# Fitting a minibinder to a DUF1579 protein

How can a small protein cover greasy strands while satisfying the aspartate-rich loops beside them? That is the problem posed by this site on a DUF1579 domain-containing protein from Actinomycetes. Every structure and binding effect described here is a computed prediction, not a measurement.

Target: MAHNPIALIENKRLDALVGRWRSHGQMMSTDPSDPAIEIAGSDTYEWLTGGFFLLHRVDVRVGDDQVEVVEMIGPYDPATGTYPMRSFDNHGAFVTMQASVADDGVWTFTGDTERATLVIADDRATMSATWERTDDTTTWHPWMTMSFTRLS

Starting binder: GAELSPQILNYLEREARHALERHKGDPDAAEIRARYSYALEQVLRAKNGDESAEPPAFDPGFASMG

The predicted pose of the binder on its target:
């Protein structure tokens, strides 16, 4: 994998995420009449030396609570056509997901009970995500929406 | 672990109650209801100051996207 030229090319598609972002959004209830909780903070993505792994850090508040995540993304797996995502947070959770990207540049993140779509603007100055969650693998509920503005 | 704020505990309580109502009476969802009943119990204990309570995670998948 590490020496496959096609896998290296596909892995560089993660470049679109690289940088520091101001992030804001909402965590929604499955009942839309209930109040959403505000999310605000920052996200960073940077390559580890070698160019195989993208290190993603999240530092946000969800309402009054701090959320800190470290996530390792990649490398691209040509057997599955996906980028593994492995994350650890300050509440003791460990999560694995798979990312994929369509020809039009739209990213999809998929886990057992969570999924998201991330759209990066053409100028890479902004991006936005919508998250859904399921408890029965059949009905998916809107969960979070996020907007990001590049700081660097 | 980290203590959750009242705002987040209230959110988790509402979500557990919504899920229990959503799956009420479905014989194929008994395990789902058991998980949410346990989660609700843990949230209510945490709201009552029980430091041994283990309320559910509210975030890990979303935070990984950014």
């Amino acid at each position: 994998m590490a020496h496959n030229p096609i896998a290296l090319i596909e892995n560089k598609r993660l470049d679109a995420l690289v940088g520091r972002w101001r992030s804001h959004g909402q965590m929604m209830s499955t009942d839309p009449s209930d109040p959403a909780i505000e999310i605000a903070g920052s996200d960073t993505y940077e390559w580890l030396t070698g160019g195989f792994f993208l290190l993603h850090r999240v530092d946000v508040r969800v309402g009054d609570d701090q959320v800190e995540v470290v996530e390792m993304i990649g490398p691209y797996d040509p057997a599955t056509g996906t980028y593994p995502m492995r994350s650890f947070d300050n509440h003791g959770a460990f999560v694995t997901m798979q990312a994929s990207v369509a020809d039009d540049g739209v990213w999809t993140f998929t886990g057992d009970t969570e999924r998201a779509t991330l759209v990066i603007a053409d100028d890479r100055a902004t991006m936005s995500a919508t998250w859904e969650r399921t408890d029965d693998t059949t009905t998916w509920h809107p969960w979070m929406t996020m907007s990001f503005t590049r700081l660097s | 672990g980290a203590e959750l704020s009242p705002q987040i505990l209230n959110y988790l309580e509402r979500e557990a109650r919504h899920a229990l109502e959503r799956h009420k009476g479905d014989p194929d969802a008994a395990e789902i209801r058991a998980r949410y009943s346990y989660a609700l119990e843990q949230v209510l204990r945490a709201k009552n100051g029980d430091e041994s309570a283990e309320p559910p995670a509210f975030d890990p998948g979303f935070a990984s996207m950014g």

The binder has 66 residues, with two helices and a looping tail. Each design is made from and compared with the template, the best binder so far. Target residues are labelled as such; all others are the binder's.

## Helix 1 and the tail

Problem. Do asparagine in place of Arg14 and valine in place of Glu15 make a better or worse binder?

Solution. Far worse, by prediction, with no reliable placement. In the template, Arg14 rests on target Pro35 and Glu15 hydrogen-bonds to target Ser29 and Thr30, which valine's side chain cannot do.

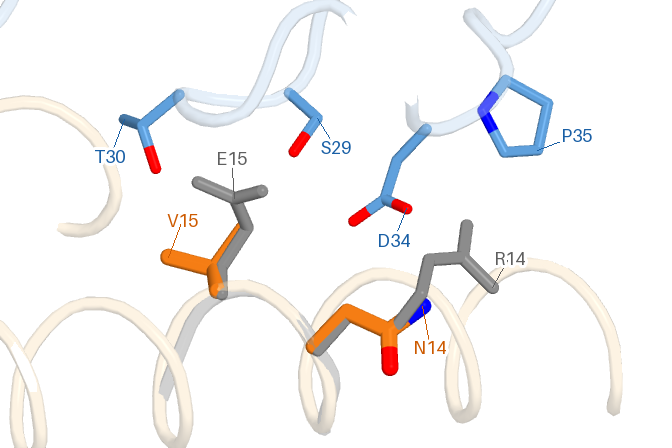
Asparagine 14 and valine 15 overlaid on the earlier pose near target Ser29, Thr30 and Pro35, with old side chains gray, new ones orange and target residues blue. These views use one predicted model apiece and draw its polar contacts as dashes; a bond that most other predictions lack is treated as absent in the text.

Problem. Is arginine in place of His18, with glycine in place of Phe62, an improvement?

Solution. No, predicted binding is on par. His18 hydrogen-bonds to target Asp34; arginine forms salt bridges with target Asp31 and Asp34. Glycine gives up packing on target Ile39 and Met144, so gain and loss may cancel.

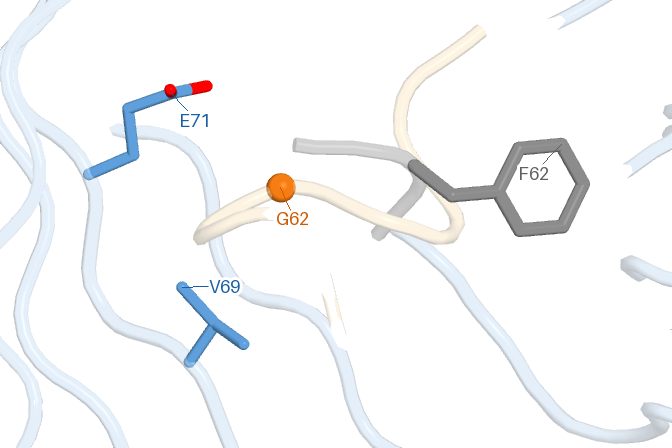
Glycine in place of Phe62 near target Val69 and Glu71, with the old binder overlaid on the new pose.

Problem. Suppose threonine goes in place of Glu15 and methionine in place of Ala63. Is that an upgrade?

Solution. No, a predicted downgrade. Methionine reaches target Val58 and Met146, which alanine does not, but threonine seems too short to keep the hydrogen bonds to target Ser29 and Thr30.

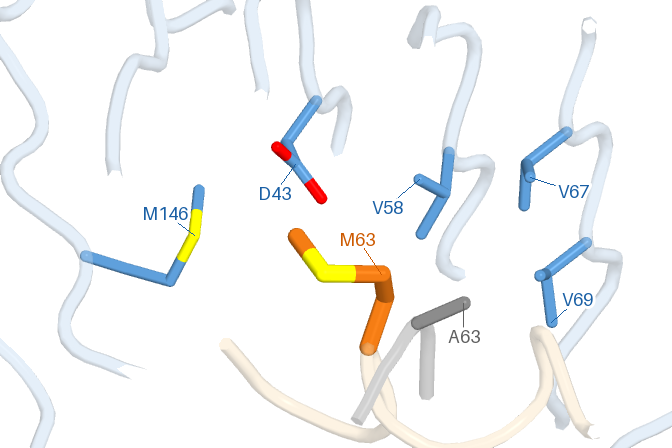
Methionine in place of Ala63 near target Val58 and Met146.

Problem. How do isoleucine in place of Ala2 and glutamate in place of Arg14 alter recognition?

Solution. Modelled recognition worsens sharply, leaving no dependable pose. Ala2 only grazes the target, so suspicion falls on position 14, where glutamate would bring negative charge toward an acidic loop.

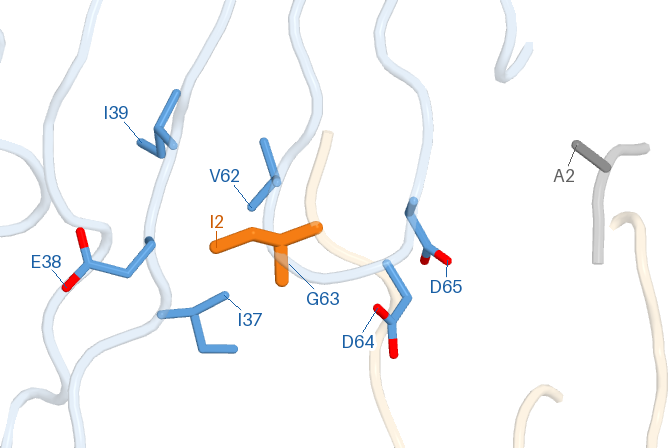
Isoleucine in place of Ala2, overlaid on the earlier pose near target Val62, Asp64 and Asp65.

Problem. Do phenylalanine in place of Tyr11 and threonine in place of Glu15 give a better or worse binder?

Solution. Much worse, as computed. Phenylalanine keeps the packing on target Met27, Met28 and Ile37 but lacks the hydroxyl that bonds to the target's Met28 backbone. Threonine again loses its hold, and His23 lets go of target Asp135.

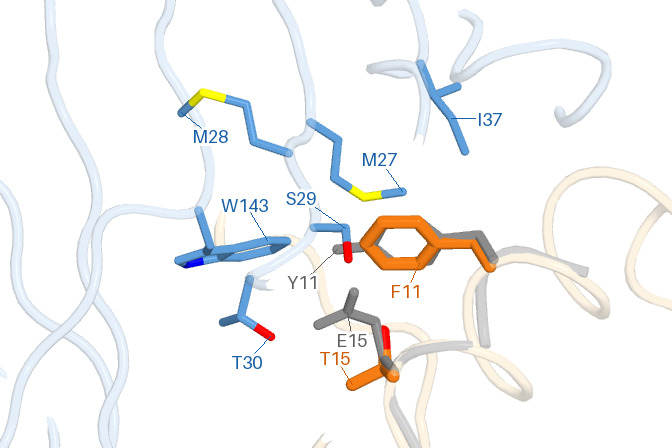
Phenylalanine 11 and threonine 15 near target Met28, Ser29, Thr30 and Ile37.

Problem. Does lysine in place of Asp59, with glycine in place of Ser64, improve on the template?

Solution. No, they are predicted to be level. Lysine removes a like-charge pairing with target Asp89, while glycine forfeits hydrogen bonds to target His56 and Glu71, perhaps an even trade.

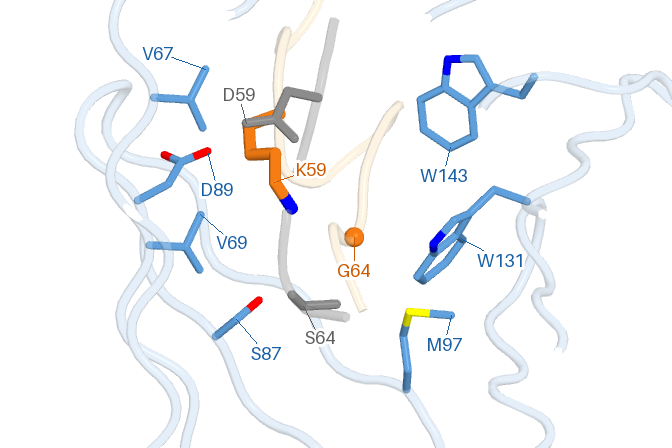
Lysine 59 and glycine 64 with target Val67, Asp89 and Trp131.

Problem. Would glutamine in place of Arg14 and leucine in place of Arg22 be an upgrade?

Solution. No, a large predicted downgrade, without a trustworthy pose. Leucine cannot keep Arg22's salt bridge to target Asp135, and removing both arginines probably weakens attraction to the acidic loops.

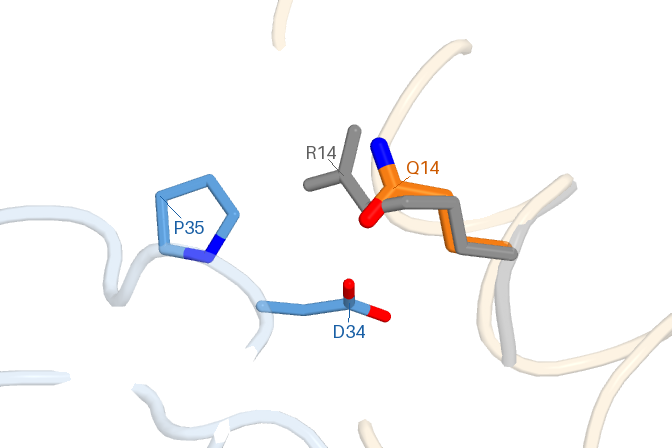
Glutamine in place of Arg14, overlaid on the earlier pose beside target Asp34 and Pro35.

Problem. What do glutamine in place of Glu15 and methionine in place of Phe62 do to recognition?

Solution. Predicted recognition is about unchanged. Glutamine retains the bonds to target Ser29 and Thr30, suggesting that reach and polarity matter more here than charge. Methionine keeps target Met144 and trades target Ile39 for Val62.

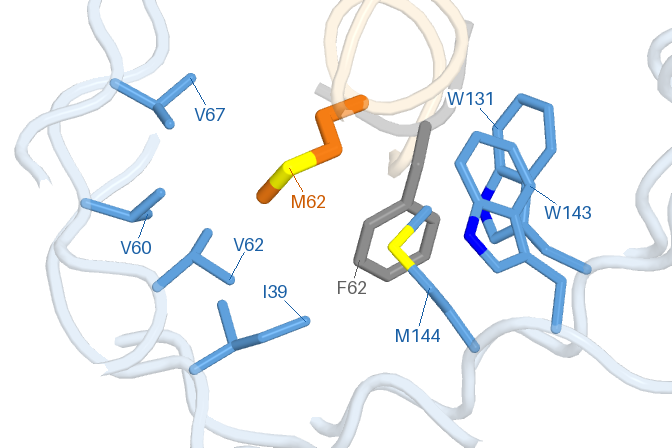
Methionine in place of Phe62 among target Ile39, Val62 and Met144.

Problem. Is the binder better or worse with alanine in place of Leu4 and leucine in place of Arg14?

Solution. Far worse in the model, which cannot place it reliably. Leu4 hardly meets the target. Leucine at 14 could in principle pack on target Pro35, so arginine may offer more than packing.

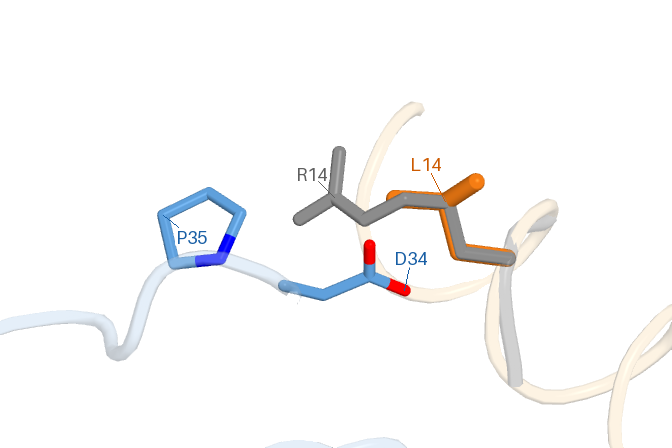
Leucine in place of Arg14, overlaid on the earlier pose beside target Asp34 and Pro35.

Problem. Are isoleucine in place of Tyr11 and leucine in place of Ala63 an improvement?

Solution. No, a long step backward by prediction, with no settled pose. Isoleucine lacks both the ring and the hydroxyl that engage target Met28. Ala63 makes little contact, though crowding by leucine cannot be excluded.

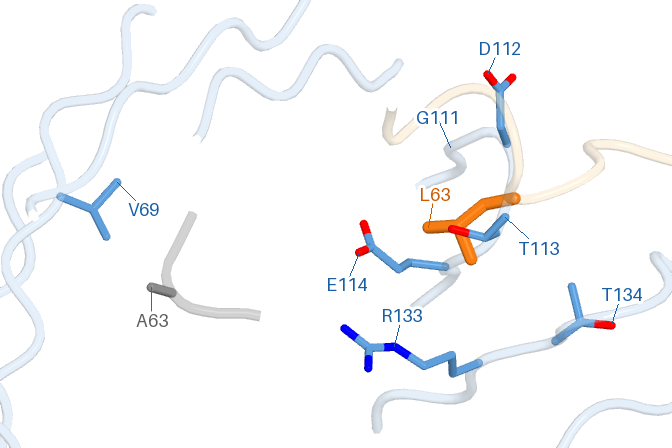
Leucine in place of Ala63, overlaid on the earlier pose near target Val69, Glu114 and Arg133.

## The binder's N-terminal end and helix 1

Problem. Suppose arginine goes in place of Gln7 and methionine in place of Ile8. Is that an upgrade?

Solution. Yes, a predicted upgrade, and both edits enter the template. Glutamine touches target Ile37 and the Asp64 backbone; arginine instead forms salt bridges with target Glu38 and Asp64. Methionine keeps target Val62 and exchanges target Ile37 and Asp65 for Met27. Tyr11 and Glu15 also engage target Arg133. Charge pairing and flexible packing may both contribute.

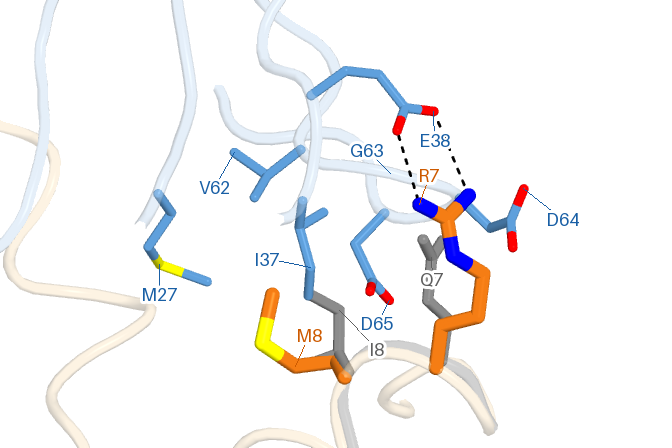
Arginine 7 and methionine 8 with target Met27, Glu38, Val62 and Asp64.

Problem. How do glutamine in place of Arg7 and valine in place of Ala19 alter recognition?

Solution. Computed recognition worsens. Valine gains packing on target Asp135, but glutamine returns to target Ile37 without either salt bridge, and the bonds to target Arg133 disappear. This supports arginine at 7 without isolating it.

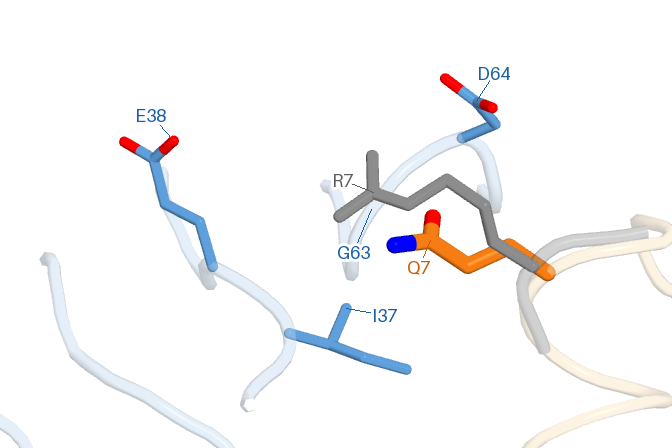
Glutamine in place of Arg7 near target Ile37, Glu38 and Asp64.

Problem. Do aspartate in place of Tyr11 and alanine in place of Phe62 make a better or worse binder?

Solution. Much worse, by prediction, with no credible pose. Both rings pack on target Met27 in this template. Since an earlier design tolerates glycine at 62, the likelier cause is a short, charged aspartate facing greasy target Met27 and Ile37.

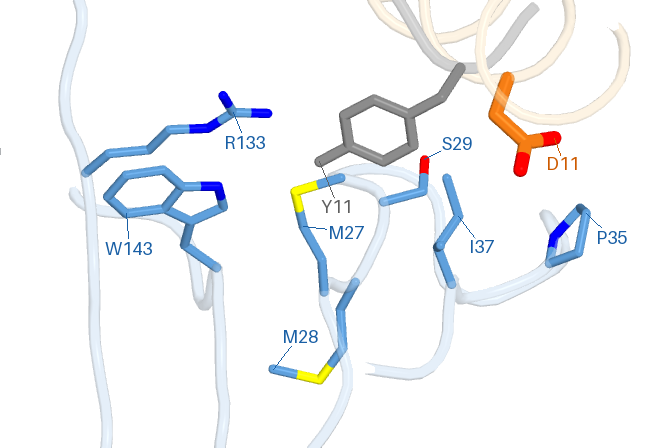
Aspartate in place of Tyr11, overlaid on the earlier pose near target Met27, Met28 and Ile37.

Problem. Is glutamate in place of Arg14, with leucine in place of His18, an improvement?

Solution. No, it is predicted to fall far behind, its placement uncertain. Both original residues touch target Asp34; glutamate would likely repel it, and leucine cannot keep histidine's hydrogen bond.

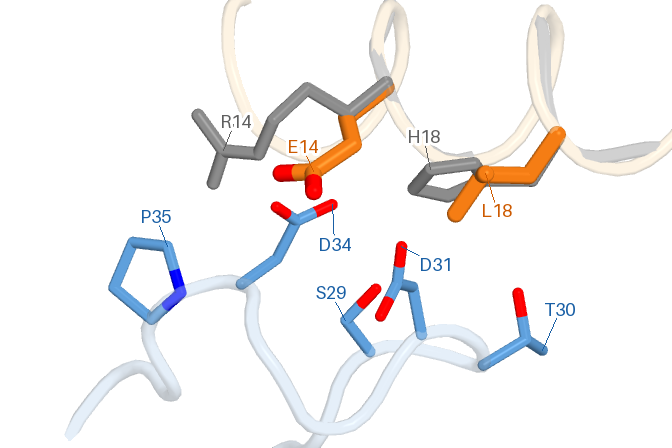
Glutamate 14 and leucine 18 overlaid on the earlier pose near target Asp31, Asp34 and Pro35.

Problem. Would serine in place of Ala2 and lysine in place of Glu15 be an upgrade?

Solution. No, a steep modelled downgrade, lacking a reliable pose. Ala2 now touches target His91, but position 15 seems more consequential: lysine cannot accept hydrogen bonds from target Ser29 and Thr30, and would face target Arg133 with like charge.

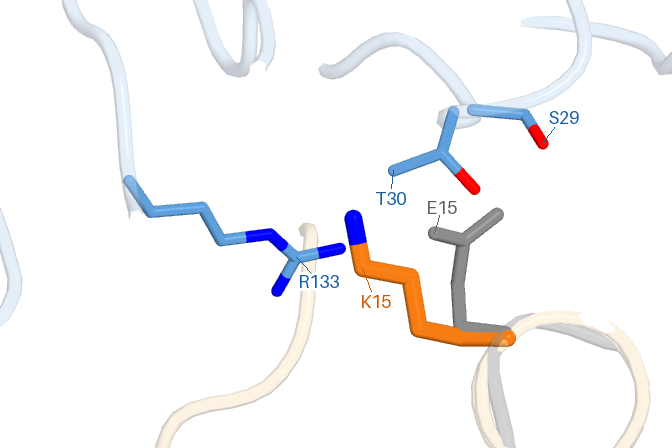
Lysine in place of Glu15, overlaid on the earlier pose near target Ser29, Thr30 and Arg133.

Problem. What happens to recognition with aspartate in place of Ser5 and glutamate in place of Ala19?

Solution. Predicted recognition worsens greatly, and no pose is convincing. Ser5 hydrogen-bonds to target Asp65, while Ala19 grazes target Asp135. Each edit plausibly sets acid against acid.

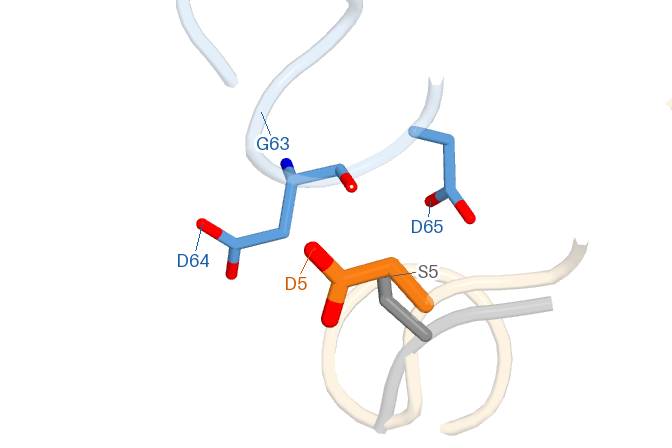
Aspartate in place of Ser5, overlaid on the earlier pose beside target Asp64 and Asp65.

## The periphery and the tail

Problem. Is the binder better or worse with arginine in place of Glu3 and alanine in place of Asn48?

Solution. Neither; predicted binding stays comparable. Position 3 only skims target Asp65 with either charge, and position 48, on helix 2, stays clear of the target.

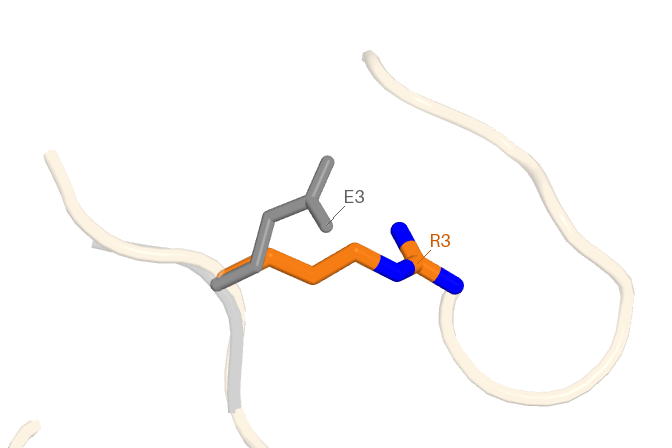
Arginine in place of Glu3, with no target residue close enough to draw.

Problem. Do leucine in place of Asp59 and tyrosine in place of Pro60 improve on the template?

Solution. Yes, a predicted improvement, and both edits are carried forward. Proline rests on target Ala93; tyrosine packs on target His91 and hydrogen-bonds to it and to target Asp65. Leucine merely brushes target Arg133, where aspartate has no lasting contact. The backbones of Phe58 and Phe62 gain bonds to target Arg133 and Asp89, while Tyr11 and Glu15 release target Arg133. The benefit may come from reseating the tail.

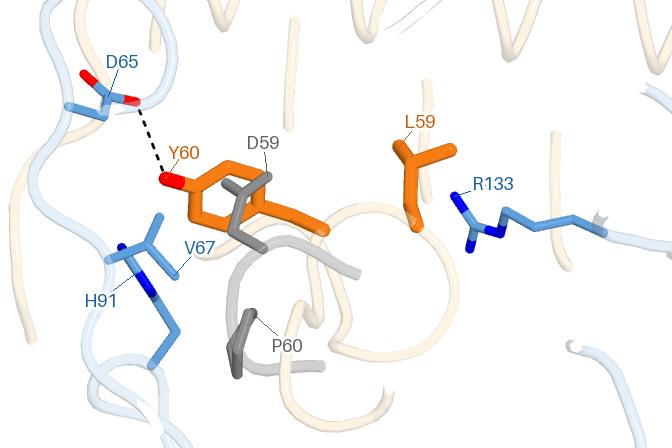
Leucine 59 and tyrosine 60 with target Asp65, His91 and Arg133, with the old binder overlaid on the new pose.

Problem. Would valine in place of Ala2 and glutamate in place of Ala30 be an upgrade?

Solution. No, more of a wash in the prediction, so the template stands. Valine turns a graze of target His91 into packing, apparently to little effect, and position 30 remains out of contact.

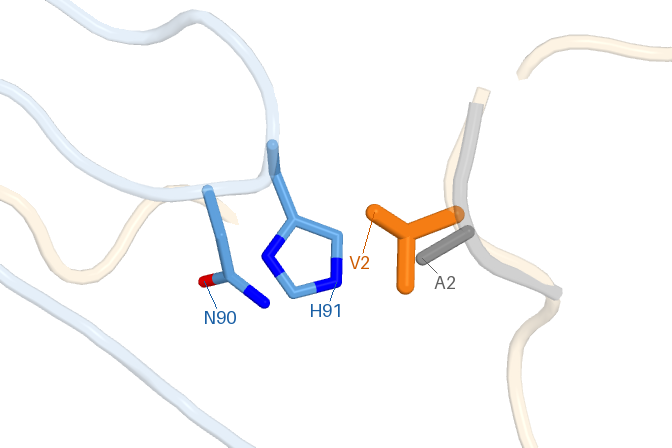
Valine in place of Ala2 near target Asn90 and His91.

## What the target wants

The best design carries Arg7, Met8, Leu59 and Tyr60, and has a confidently modelled interface.

Final binder: GAELSPRMLNYLEREARHALERHKGDPDAAEIRARYSYALEQVLRAKNGDESAEPPAFLYGFASMG

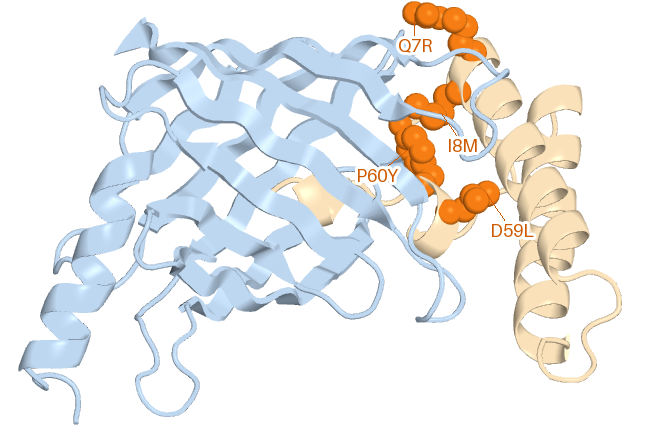
The final complex, target pale blue and binder pale orange, with side chains that differ from the start as orange spheres.

The predictions favor a helix 1 that meets the target's acids with positive or hydrogen-bonding groups: Arg7 at target Glu38 and Asp64, Arg14 and histidine or arginine at 18 by target Asp34, and Arg22 and His23 at target Asp135. Ser5, just before the helix, bonds to target Asp65. Met8 and Tyr11 cover the greasy patch around target Met27, with tyrosine's hydroxyl reaching the target backbone. Position 15 suits a long hydrogen-bond acceptor, glutamate or glutamine. The tail is more forgiving, and does best with Leu59 and Tyr60 together.

The predictions argue against replacing Arg14 or Tyr11, shortening Glu15 or reversing its charge, and adding acids beside the target's aspartates. Because the edits come in pairs, each of these single-position preferences remains an inference.